The target is HcrC3, the gamma subunit of bacterial 4-hydroxybenzoyl-CoA reductase.

Target sequence: MKTCDITLFVNKEQYSMTIPVNRTLLQVLRDDLELMGTKYGCGTGECGSCTVLMDDKPILSCLTLAAVMHKKNITTIEGLEEDGVLHPVQEAFVEKNAVQCGFCTPGMIMKSTALLAKNSNPTEAEIRSHLEGNICRCTGYVKIIDAVQYASKQMDK

Starting minibinder sequence: DNSFEEYYEEIFEELLERIEKNRGRKSKRIRETYRYEADVFEEYDKERADKLYKIIDEYLKEQ

In silico complex, binder last:
């Protein structure tokens, strides 16, 4: 397998590594960088559990070649918390009991963070549309929508 | 540091194979992820990026 030298900026930290050209971003995050907050889900892009941000855009890390992310900025759930202070979206998920088994939660938080960066006061319909593609079997989405709206209000302060 | 530029042919071929393997999937998220990857190639090789966009549109149609 051919390898390449890449540089990634993950949660504002620079990492240089040599990887096989077929290694996914998900594998690099979990196995090479030991950032376990990004979850394996279906591995096929259907569930959205592996969602991270690339330059503030939500991407499916299980379908993303790490080599393509050379010199790109990646944000995972670990990068949302600063100095022990939860991001408003993370706090809102806890406050609104939007966390059940926790498996889908990192992807939902990342996707919601991307939404609020572009639309600070989304309607319920806009939230439902944006979260399409992230499957959560533990909730009915009602609590997730509540959490996003709560986070929106907290970030507008 | 030109590591990506040195190996982008191999990376491009791997990406093509993965997109083809997902032929017929109608997920907006899958389509958007591969389009973001194609955007990277546009900075280096517009012809290859255009090929990626065409294949994404053909194989991974929305709806």
């Amino acid at each position: 397998m051919k390898t390449c030298d890449i540089t990634l900026f993950v949660n504002k930290e620079q990492y240089s590594m040599t990887i096989p050209v077929n290694r996914t971003l998900l594998q690099v995050l979990r196995d090479d960088l030991e950032l376990m907050g990004t979850k394996y889900g279906c591995g096929t892009g259907e569930c959205g559990s592996c969602t991270v941000l690339m330059d503030d855009k939500p991407i499916l890390s299980c379908l993303t070649l790490a080599a393509v992310m050379h010199k790109k900025n990646i944000t995972t759930i670990e990068g949302l918390e600063e100095d022990g202070v939860l991001h408003p979206v993370q706090e809102a998920f806890v406050e609104k009991n939007a966390v059940q088994c926790g498996f889908c939660t990192p992807g939902m938080i990342m996707k919601s963070t991307a939404l609020l960066a572009k639309n600070s006061n989304p309607t319920e319909a806009e939230i439902r549309s944006h979260l399409e593609g992230n499957i959560c079997r533990c909730t009915g989405y009602v609590k997730i929508i509540d959490a996003v709206q709560y986070a929106s209000k907290q970030m507008d302060k | 540091d030109n590591s990506f530029e040195e190996y982008y042919e191999e990376i491009f071929e791997e990406l093509l194979e993965r997109i083809e393997k997902n032929r017929g999937r109608k997920s907006k998220r899958i389509r958007e992820t591969y389009r973001y990857e194609a955007d990277v190639f546009e900075e280096y090789d517009k012809e290859r990026a255009d090929k990626l966009y065409k294949i994404i549109d053909e194989y991974l149609k929305e709806q």

All structures and outcomes here were computed, not measured, with each predicted complex scored at its interface.

Round 1 introduced Ser3Asp, Arg25Asn, Ile30Val and Tyr36Met into the binder, and predicted affinity was essentially unchanged. Asp3 lost contact with target Asp5, and Asn25 gave up a salt bridge to target Glu46. Met36 retained target Ile59 but not Met54 or Lys57, while Val30 preserved the isoleucine's packing. These losses seemed tolerable, but the starting design remained the parent sequence.

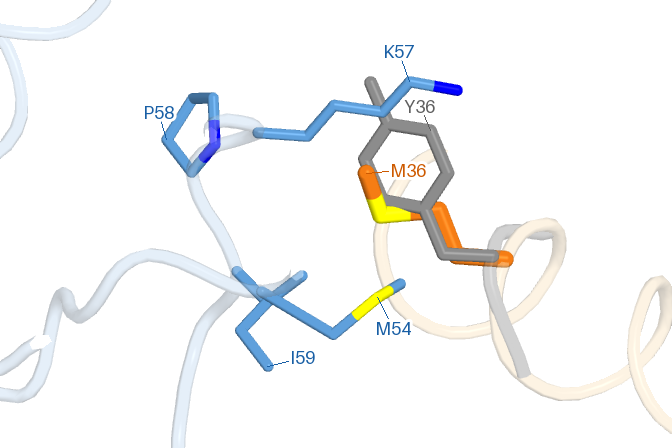
Tyr36Met is shown with the old side chain in gray, the new one in orange, and target Met54, Lys57, Pro58 and Ile59 in blue. Only one of the repeated predictions is pictured each time, with dashes for its possible hydrogen bonds; the text follows the consensus of the predictions, so the two can differ.

Round 2 combined Asp1Tyr, Arg25Asn, Tyr36Gly and Val40Asp, and was far inferior by the score. Asp40 gained a salt bridge to target Lys72, but Gly36 abandoned nearly all the tyrosine's packing against target Met54, Lys57 and Ile59. Glycine also tends to destabilize helices, which may explain why nearby binder Thr33 lost its hydrogen bond to the backbone of target Leu60.

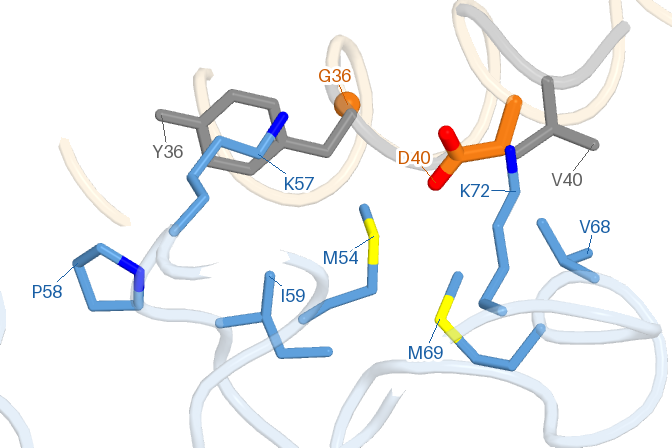
Val40Asp and Tyr36Gly are shown with target Met54, Lys57, Ile59, Val68 and Lys72.

In round 3, Glu14Asn, Thr33Val, Tyr36Gln and Phe41Ile were expected to reduce affinity. Valine resembles threonine in shape but has no hydroxyl, so Val33 rested against target Leu60 without bonding to its backbone. Gln36 only grazed the surface the tyrosine had covered, and the shorter Asn14 no longer reached target Leu65.

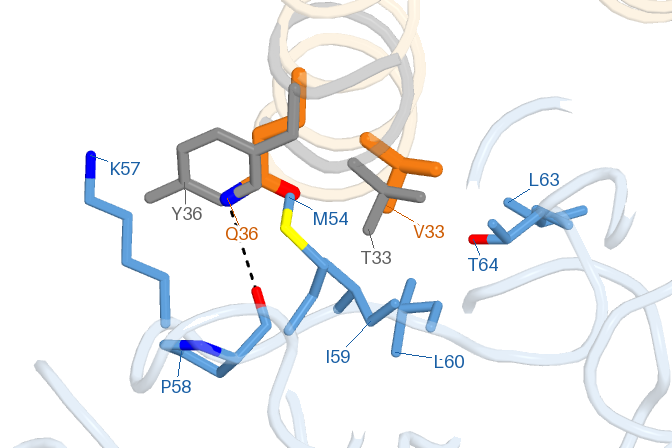
Thr33Val and Tyr36Gln appear beside target Lys57, Pro58, Ile59 and Leu60.

Round 4 tried Arg29Lys, Ile30Lys, Tyr34Glu and Glu37Trp, a set far inferior by the score. No reliable binding arrangement emerged, so the new contacts were unknown. In the parent sequence, Ile30 and Tyr34 both lay against target Leu63, and placing charges beside that hydrophobic side chain was plausibly costly.

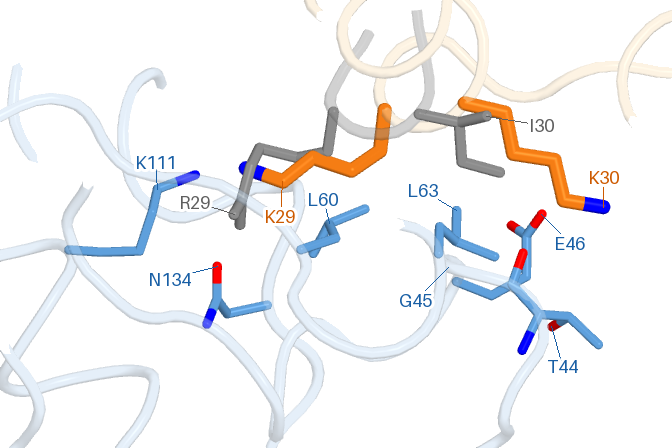
Arg29Lys and Ile30Lys are drawn with target Gly45, Leu60, Leu63, Lys111 and Asn134.

Glu10Leu, Leu15Val, Glu37Asp and Glu43Val followed in round 5 and were expected to reduce affinity. Replacing binder Glu10 and Glu43 removed salt bridges to target Lys2 and Lys72. Asp37 still touched target Val68 but lacked the glutamate's contact with Thr64 and its bond to the Leu65 backbone. New packing by Leu10 and Val15 apparently did not compensate.

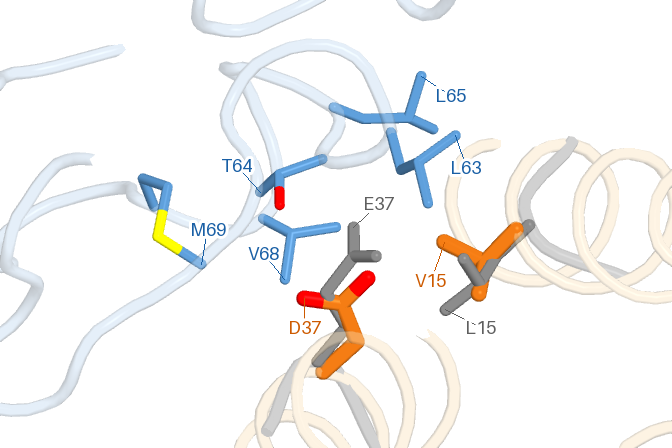
Glu37Asp and Leu15Val are shown near target Thr64, Leu65 and Val68.

Round 6 brought Leu15Met, Arg29Tyr, Tyr36Trp and Glu37Asp, which together were expected to enhance affinity. In the binder's second helix, Arg29 had held a positive charge close to target Lys111. Tyr29 removed that likely repulsion, kept a hydrogen bond to target Thr51, and added packing against Pro58 and Ile59 and a bond to the Ile59 backbone. Trp36 covered the same residues as the old tyrosine, Asp37 hydrogen-bonded to target Thr64, and Met15 made only glancing contact.

Position 29 changed most, although its contribution was not isolated. Glu37Asp had also appeared in the inferior round 5, a reminder that a group's outcome does not judge each member. All four mutations entered the parent sequence.

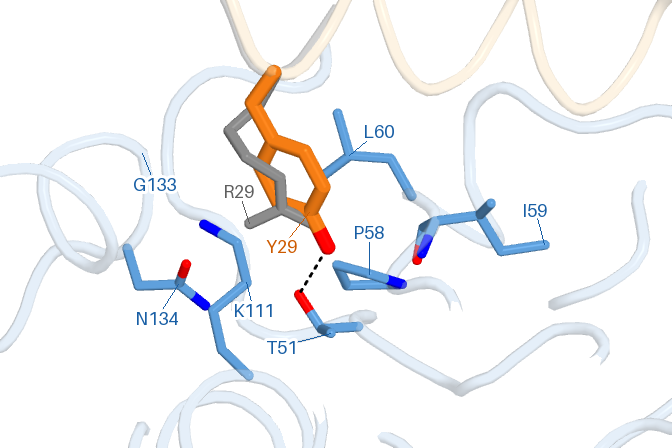
Arg29Tyr is shown among target Thr51, Pro58, Ile59, Leu60 and Lys111.

With Tyr7Gln, Arg25Lys, Asp37Leu and Val40Tyr, round 7 was far inferior by the score. The binder could not be placed with confidence. Leucine could not reproduce the hydrogen bond from Asp37 to target Thr64, and tyrosine may have been too bulky where Val40 had met target Val68.

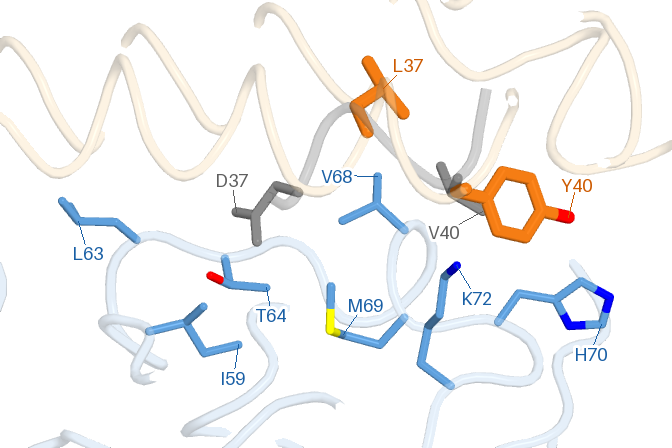
Asp37Leu and Val40Tyr are overlaid on the parent's pose beside target Thr64, Val68, Met69 and Lys72.

Round 8 tested Tyr7Met, Ile11Met, Thr33Ser and Asp37Leu, and was expected to reduce affinity. Both methionines broadened the first helix's contacts, but the second helix lost ground. Ser33 kept the bond to the target Leu60 backbone while losing Ile59, and Leu37 touched target Thr64 without a hydrogen bond. Extra contacts in one place did not ensure a better interface.

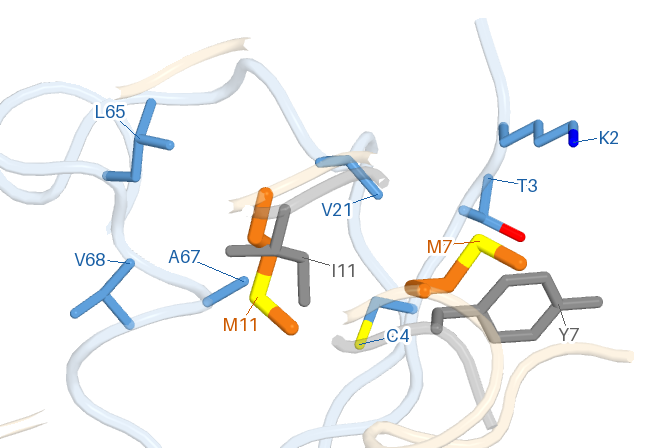
Ile11Met and Tyr7Met appear with target Lys2, Cys4, Val21, Ala67 and Val68.

The round 9 variant, carrying Glu10Arg, Glu14Thr, Tyr29Asn and Asp37Asn, was inferior by the score. Asn29 formed hydrogen bonds to target Lys111, Gly133 and Asn134 but surrendered the ring's packing against Thr51, Pro58 and Ile59. Binder Asn37 also lost the bond to target Thr64. The new polar contacts were probably a poor exchange for that buried surface.

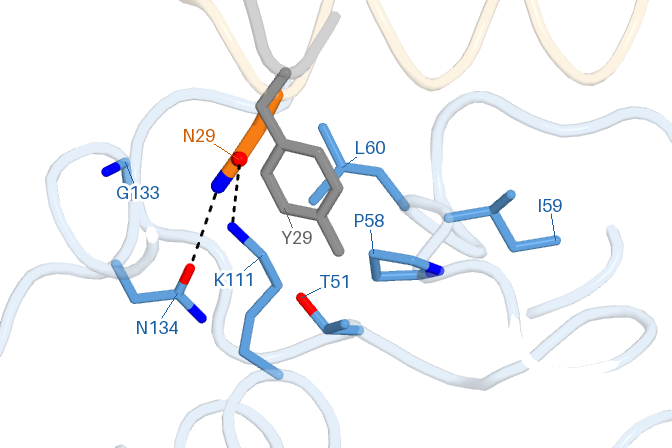
Tyr29Asn is drawn with target Thr51, Pro58, Ile59, Lys111, Gly133 and Asn134.

In round 10, Asn2Ile, Glu14Ser, Arg18Phe and Trp36Gln were expected to reduce affinity greatly. Phe18 found new packing but lost the arginine's bond to the backbone of target Asn22. Ile2 and Ser14 only brushed the target. Gln36 bonded to the target Pro58 backbone yet let go of Met54 and Ile59, suggesting that this patch preferred hydrophobic cover.

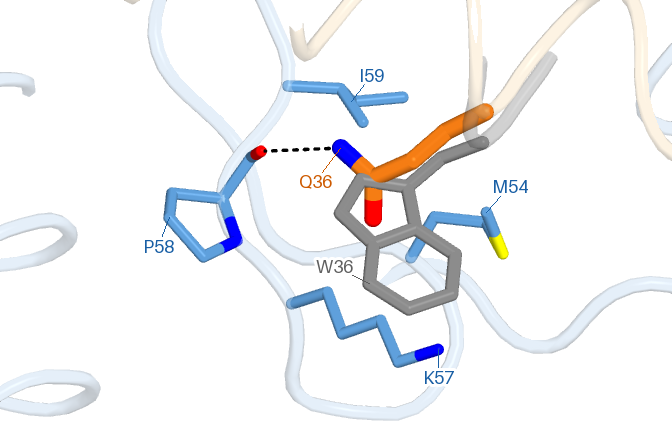
Trp36Gln is shown beside target Met54, Lys57, Pro58 and Ile59.

Round 11 combined Ser3His, Glu6Lys, Tyr29Phe and Ile30Val, and was superior by the score. Phe29 gave up the tyrosine's hydrogen bonds but retained all its packing partners, implying that the ring mattered more than the hydroxyl. Val30 preserved contact with target Gly45, Leu60 and Leu63. Where Ser3 had only grazed target Asp5, His3 bonded to its backbone and also lay against target His70. Lys6 made no lasting contact.

Elsewhere, binder Tyr7 gained a bond to the target Asp5 backbone, and binder Asn22 replaced Arg25 in bonding to the target Thr44 backbone. The benefit could not be assigned to one mutation, and all four were carried into the parent sequence.

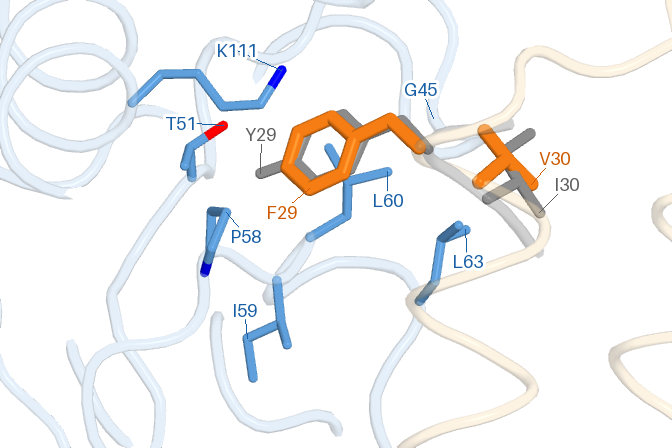
Tyr29Phe and Ile30Val appear among target Gly45, Thr51, Pro58, Ile59, Leu60 and Leu63.

Tyr7Lys, Asn22Lys, Phe29Tyr and Tyr34Asn made up round 12 and were expected to reduce affinity sharply. The prediction gave no trustworthy pose. Because tyrosine had already been accommodated at position 29, the likelier causes were the other changes, which replaced side chains contacting target Cys4, Asp5, Thr44 and Leu63.

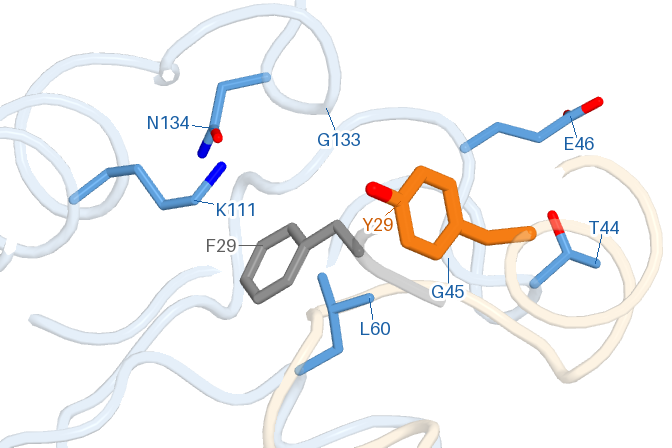
Phe29Tyr is overlaid on the parent's pose near target Leu60, Lys111, Gly133 and Asn134.

Round 13 introduced Asp1Leu, Tyr7Arg, Ile11Leu and Asp37Phe, and proved far inferior by the score. Arg7 lost the tyrosine's hydrogen bonds to target Asp5 and brought a positive charge near target Lys2. Phe37 touched more of the target than aspartate had but could not bond to Thr64. Repulsion and lost hydrogen bonds may have outweighed the added packing.

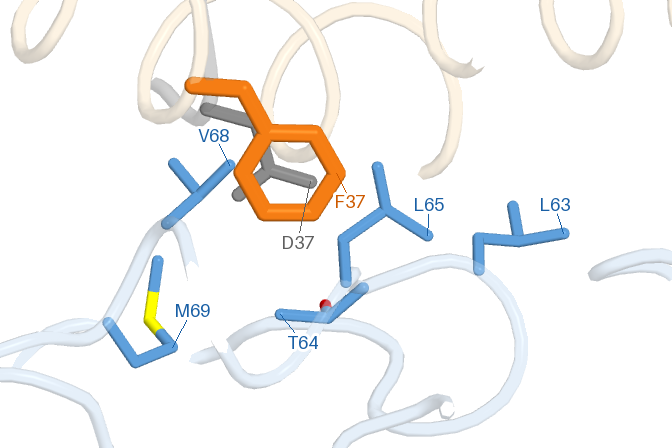
Asp37Phe is shown with target Leu63, Thr64, Val68 and Met69.

In round 14, Glu10Arg, Glu14Arg, Phe29Leu and Tyr34Arg were expected to reduce affinity by a wide margin. The complex was too uncertain to read contacts from. Binder Glu10 had formed a salt bridge with target Lys2, so reversing its charge was probably unfavorable, as was removing the rings that had covered target Leu60 and Leu63.

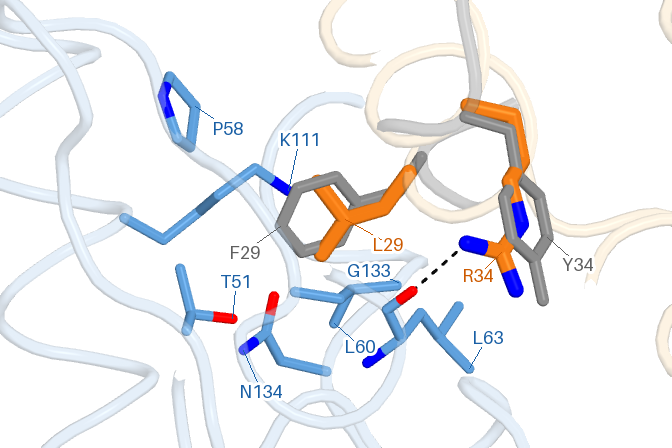
Phe29Leu and Tyr34Arg are drawn beside target Thr51, Pro58, Leu60, Leu63 and Lys111.

Round 15 tried Phe4Thr, Tyr7Phe, Glu14Gln and Phe29Ile, with a result far inferior by the score. Ile29 retained target Leu60 and Lys111 but missed Thr51, Pro58, Ile59 and Gly133, suggesting that hydrophobicity could not substitute for a flat ring's reach. Binder Phe7 lost the hydrogen bonds to target Asp5, so a hydroxyl that seemed dispensable at position 29 may have been useful here.

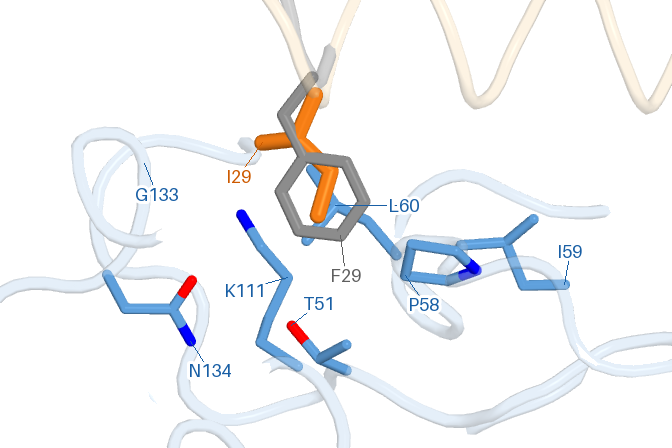
Phe29Ile appears among target Thr51, Pro58, Ile59, Leu60, Lys111 and Gly133.

Asp1Glu, Phe29Tyr, Val30Ala and Tyr34Glu, tested in round 16, were expected to reduce affinity. Tyr29 recovered its hydrogen bonds to target Thr51 and Ile59. However, Ala30 scarcely reached the valine's former partners, and Glu34 lost contact altogether. Uncovering target Leu63, which both positions had shared, was a plausible cause.

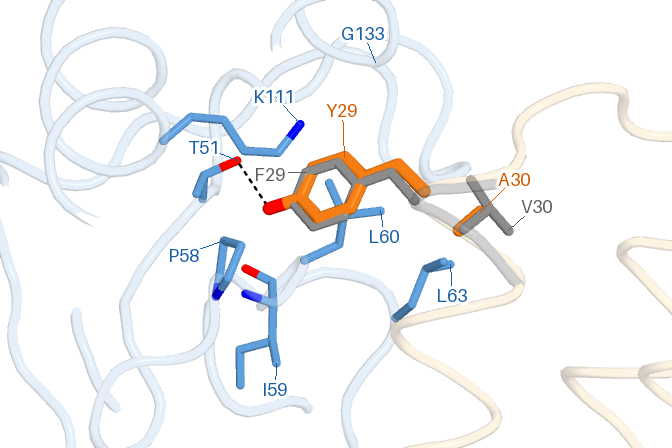
Phe29Tyr and Val30Ala are shown with target Thr51, Ile59, Leu60 and Leu63.

Round 17 combined Phe4His, Glu14Pro, Phe29Trp and Val30Glu, and was far inferior by the score. No dependable pose was found. Proline may have disrupted the first helix, Glu30 put a charge where valine had met the target's leucines, and tryptophan may have been too large for the phenylalanine's site. These possibilities could not be separated.

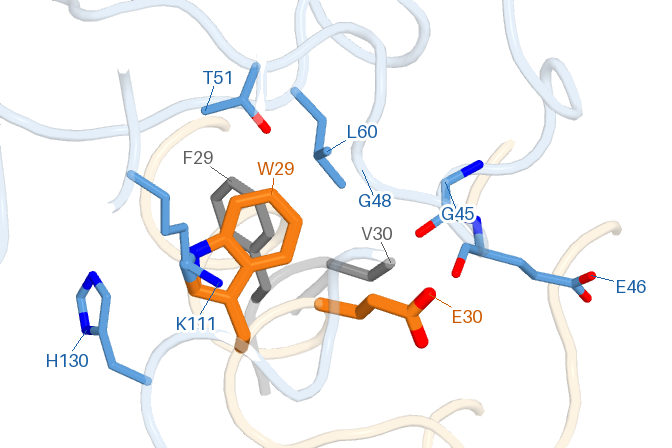
Phe29Trp and Val30Glu appear near target Gly45, Glu46, Thr51, Leu60 and Lys111.

In round 18, Glu10Tyr, Met15Leu, Phe29Arg and Thr33Pro were expected to reduce affinity strongly. The binder's placement was again unresolved. Proline lacked the hydroxyl with which Thr33 had bonded to target Leu60 and probably distorted the second helix. Arg29 may also have restored the repulsion with target Lys111.

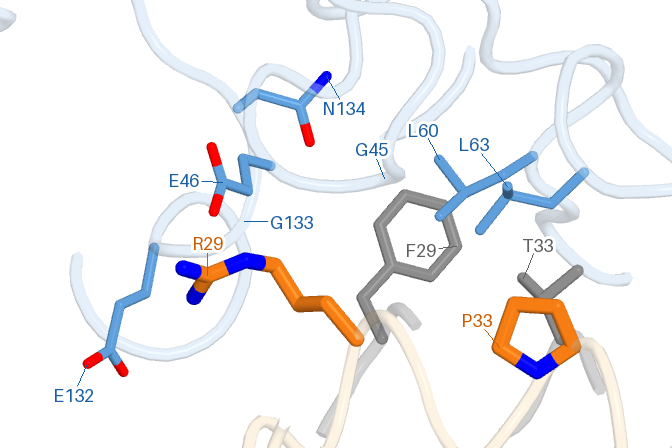
Phe29Arg and Thr33Pro are drawn with target Leu60, Leu63, Gly133 and Asn134.

The best design overall came from round 11 and was superior to the start by the score, with a confidently predicted interface. It carried Ser3His, Glu6Lys, Leu15Met, Arg29Phe, Ile30Val, Tyr36Trp and Glu37Asp.

Final sequence: DNHFEKYYEEIFEEMLERIEKNRGRKSKFVRETYRWDADVFEEYDKERADKLYKIIDEYLKEQ

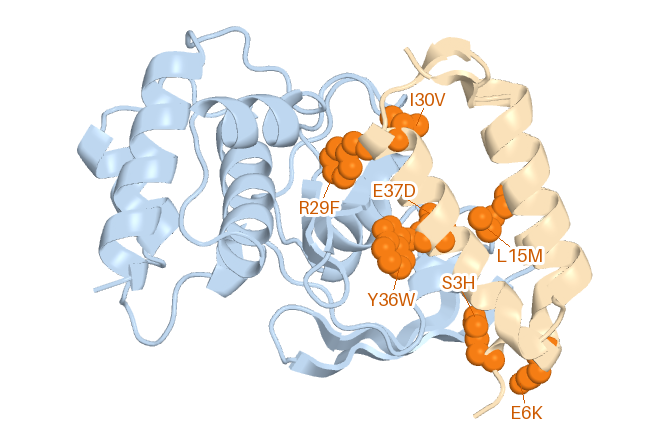
The final complex is shown with the target in pale blue, the binder in pale orange, and side chains that differ from the start as orange spheres.

Because mutations always came in groups, the preferences at individual positions are inferences. On the binder's second helix, the predictions favored phenylalanine or tyrosine at 29, spanning target Thr51, Pro58, Ile59, Leu60 and Lys111. They favored valine or isoleucine at 30 and tyrosine at 34 over target Leu63, and a large hydrophobic residue at 36 near target Met54, Lys57 and Ile59. Threonine at 33 and an acidic residue at 37 supplied hydrogen bonds alongside this packing.

On the first helix, the predictions favored His3 and Tyr7 against target Asp5, Glu10 opposite target Lys2, and Glu14 and Arg18 beside target Asn22 and Leu65. They disfavored positive charges near target Lys2 or Lys111, charged residues at binder positions 30 and 34, bulky hydrophobic residues at 37, and glycine or proline within the contacting helices.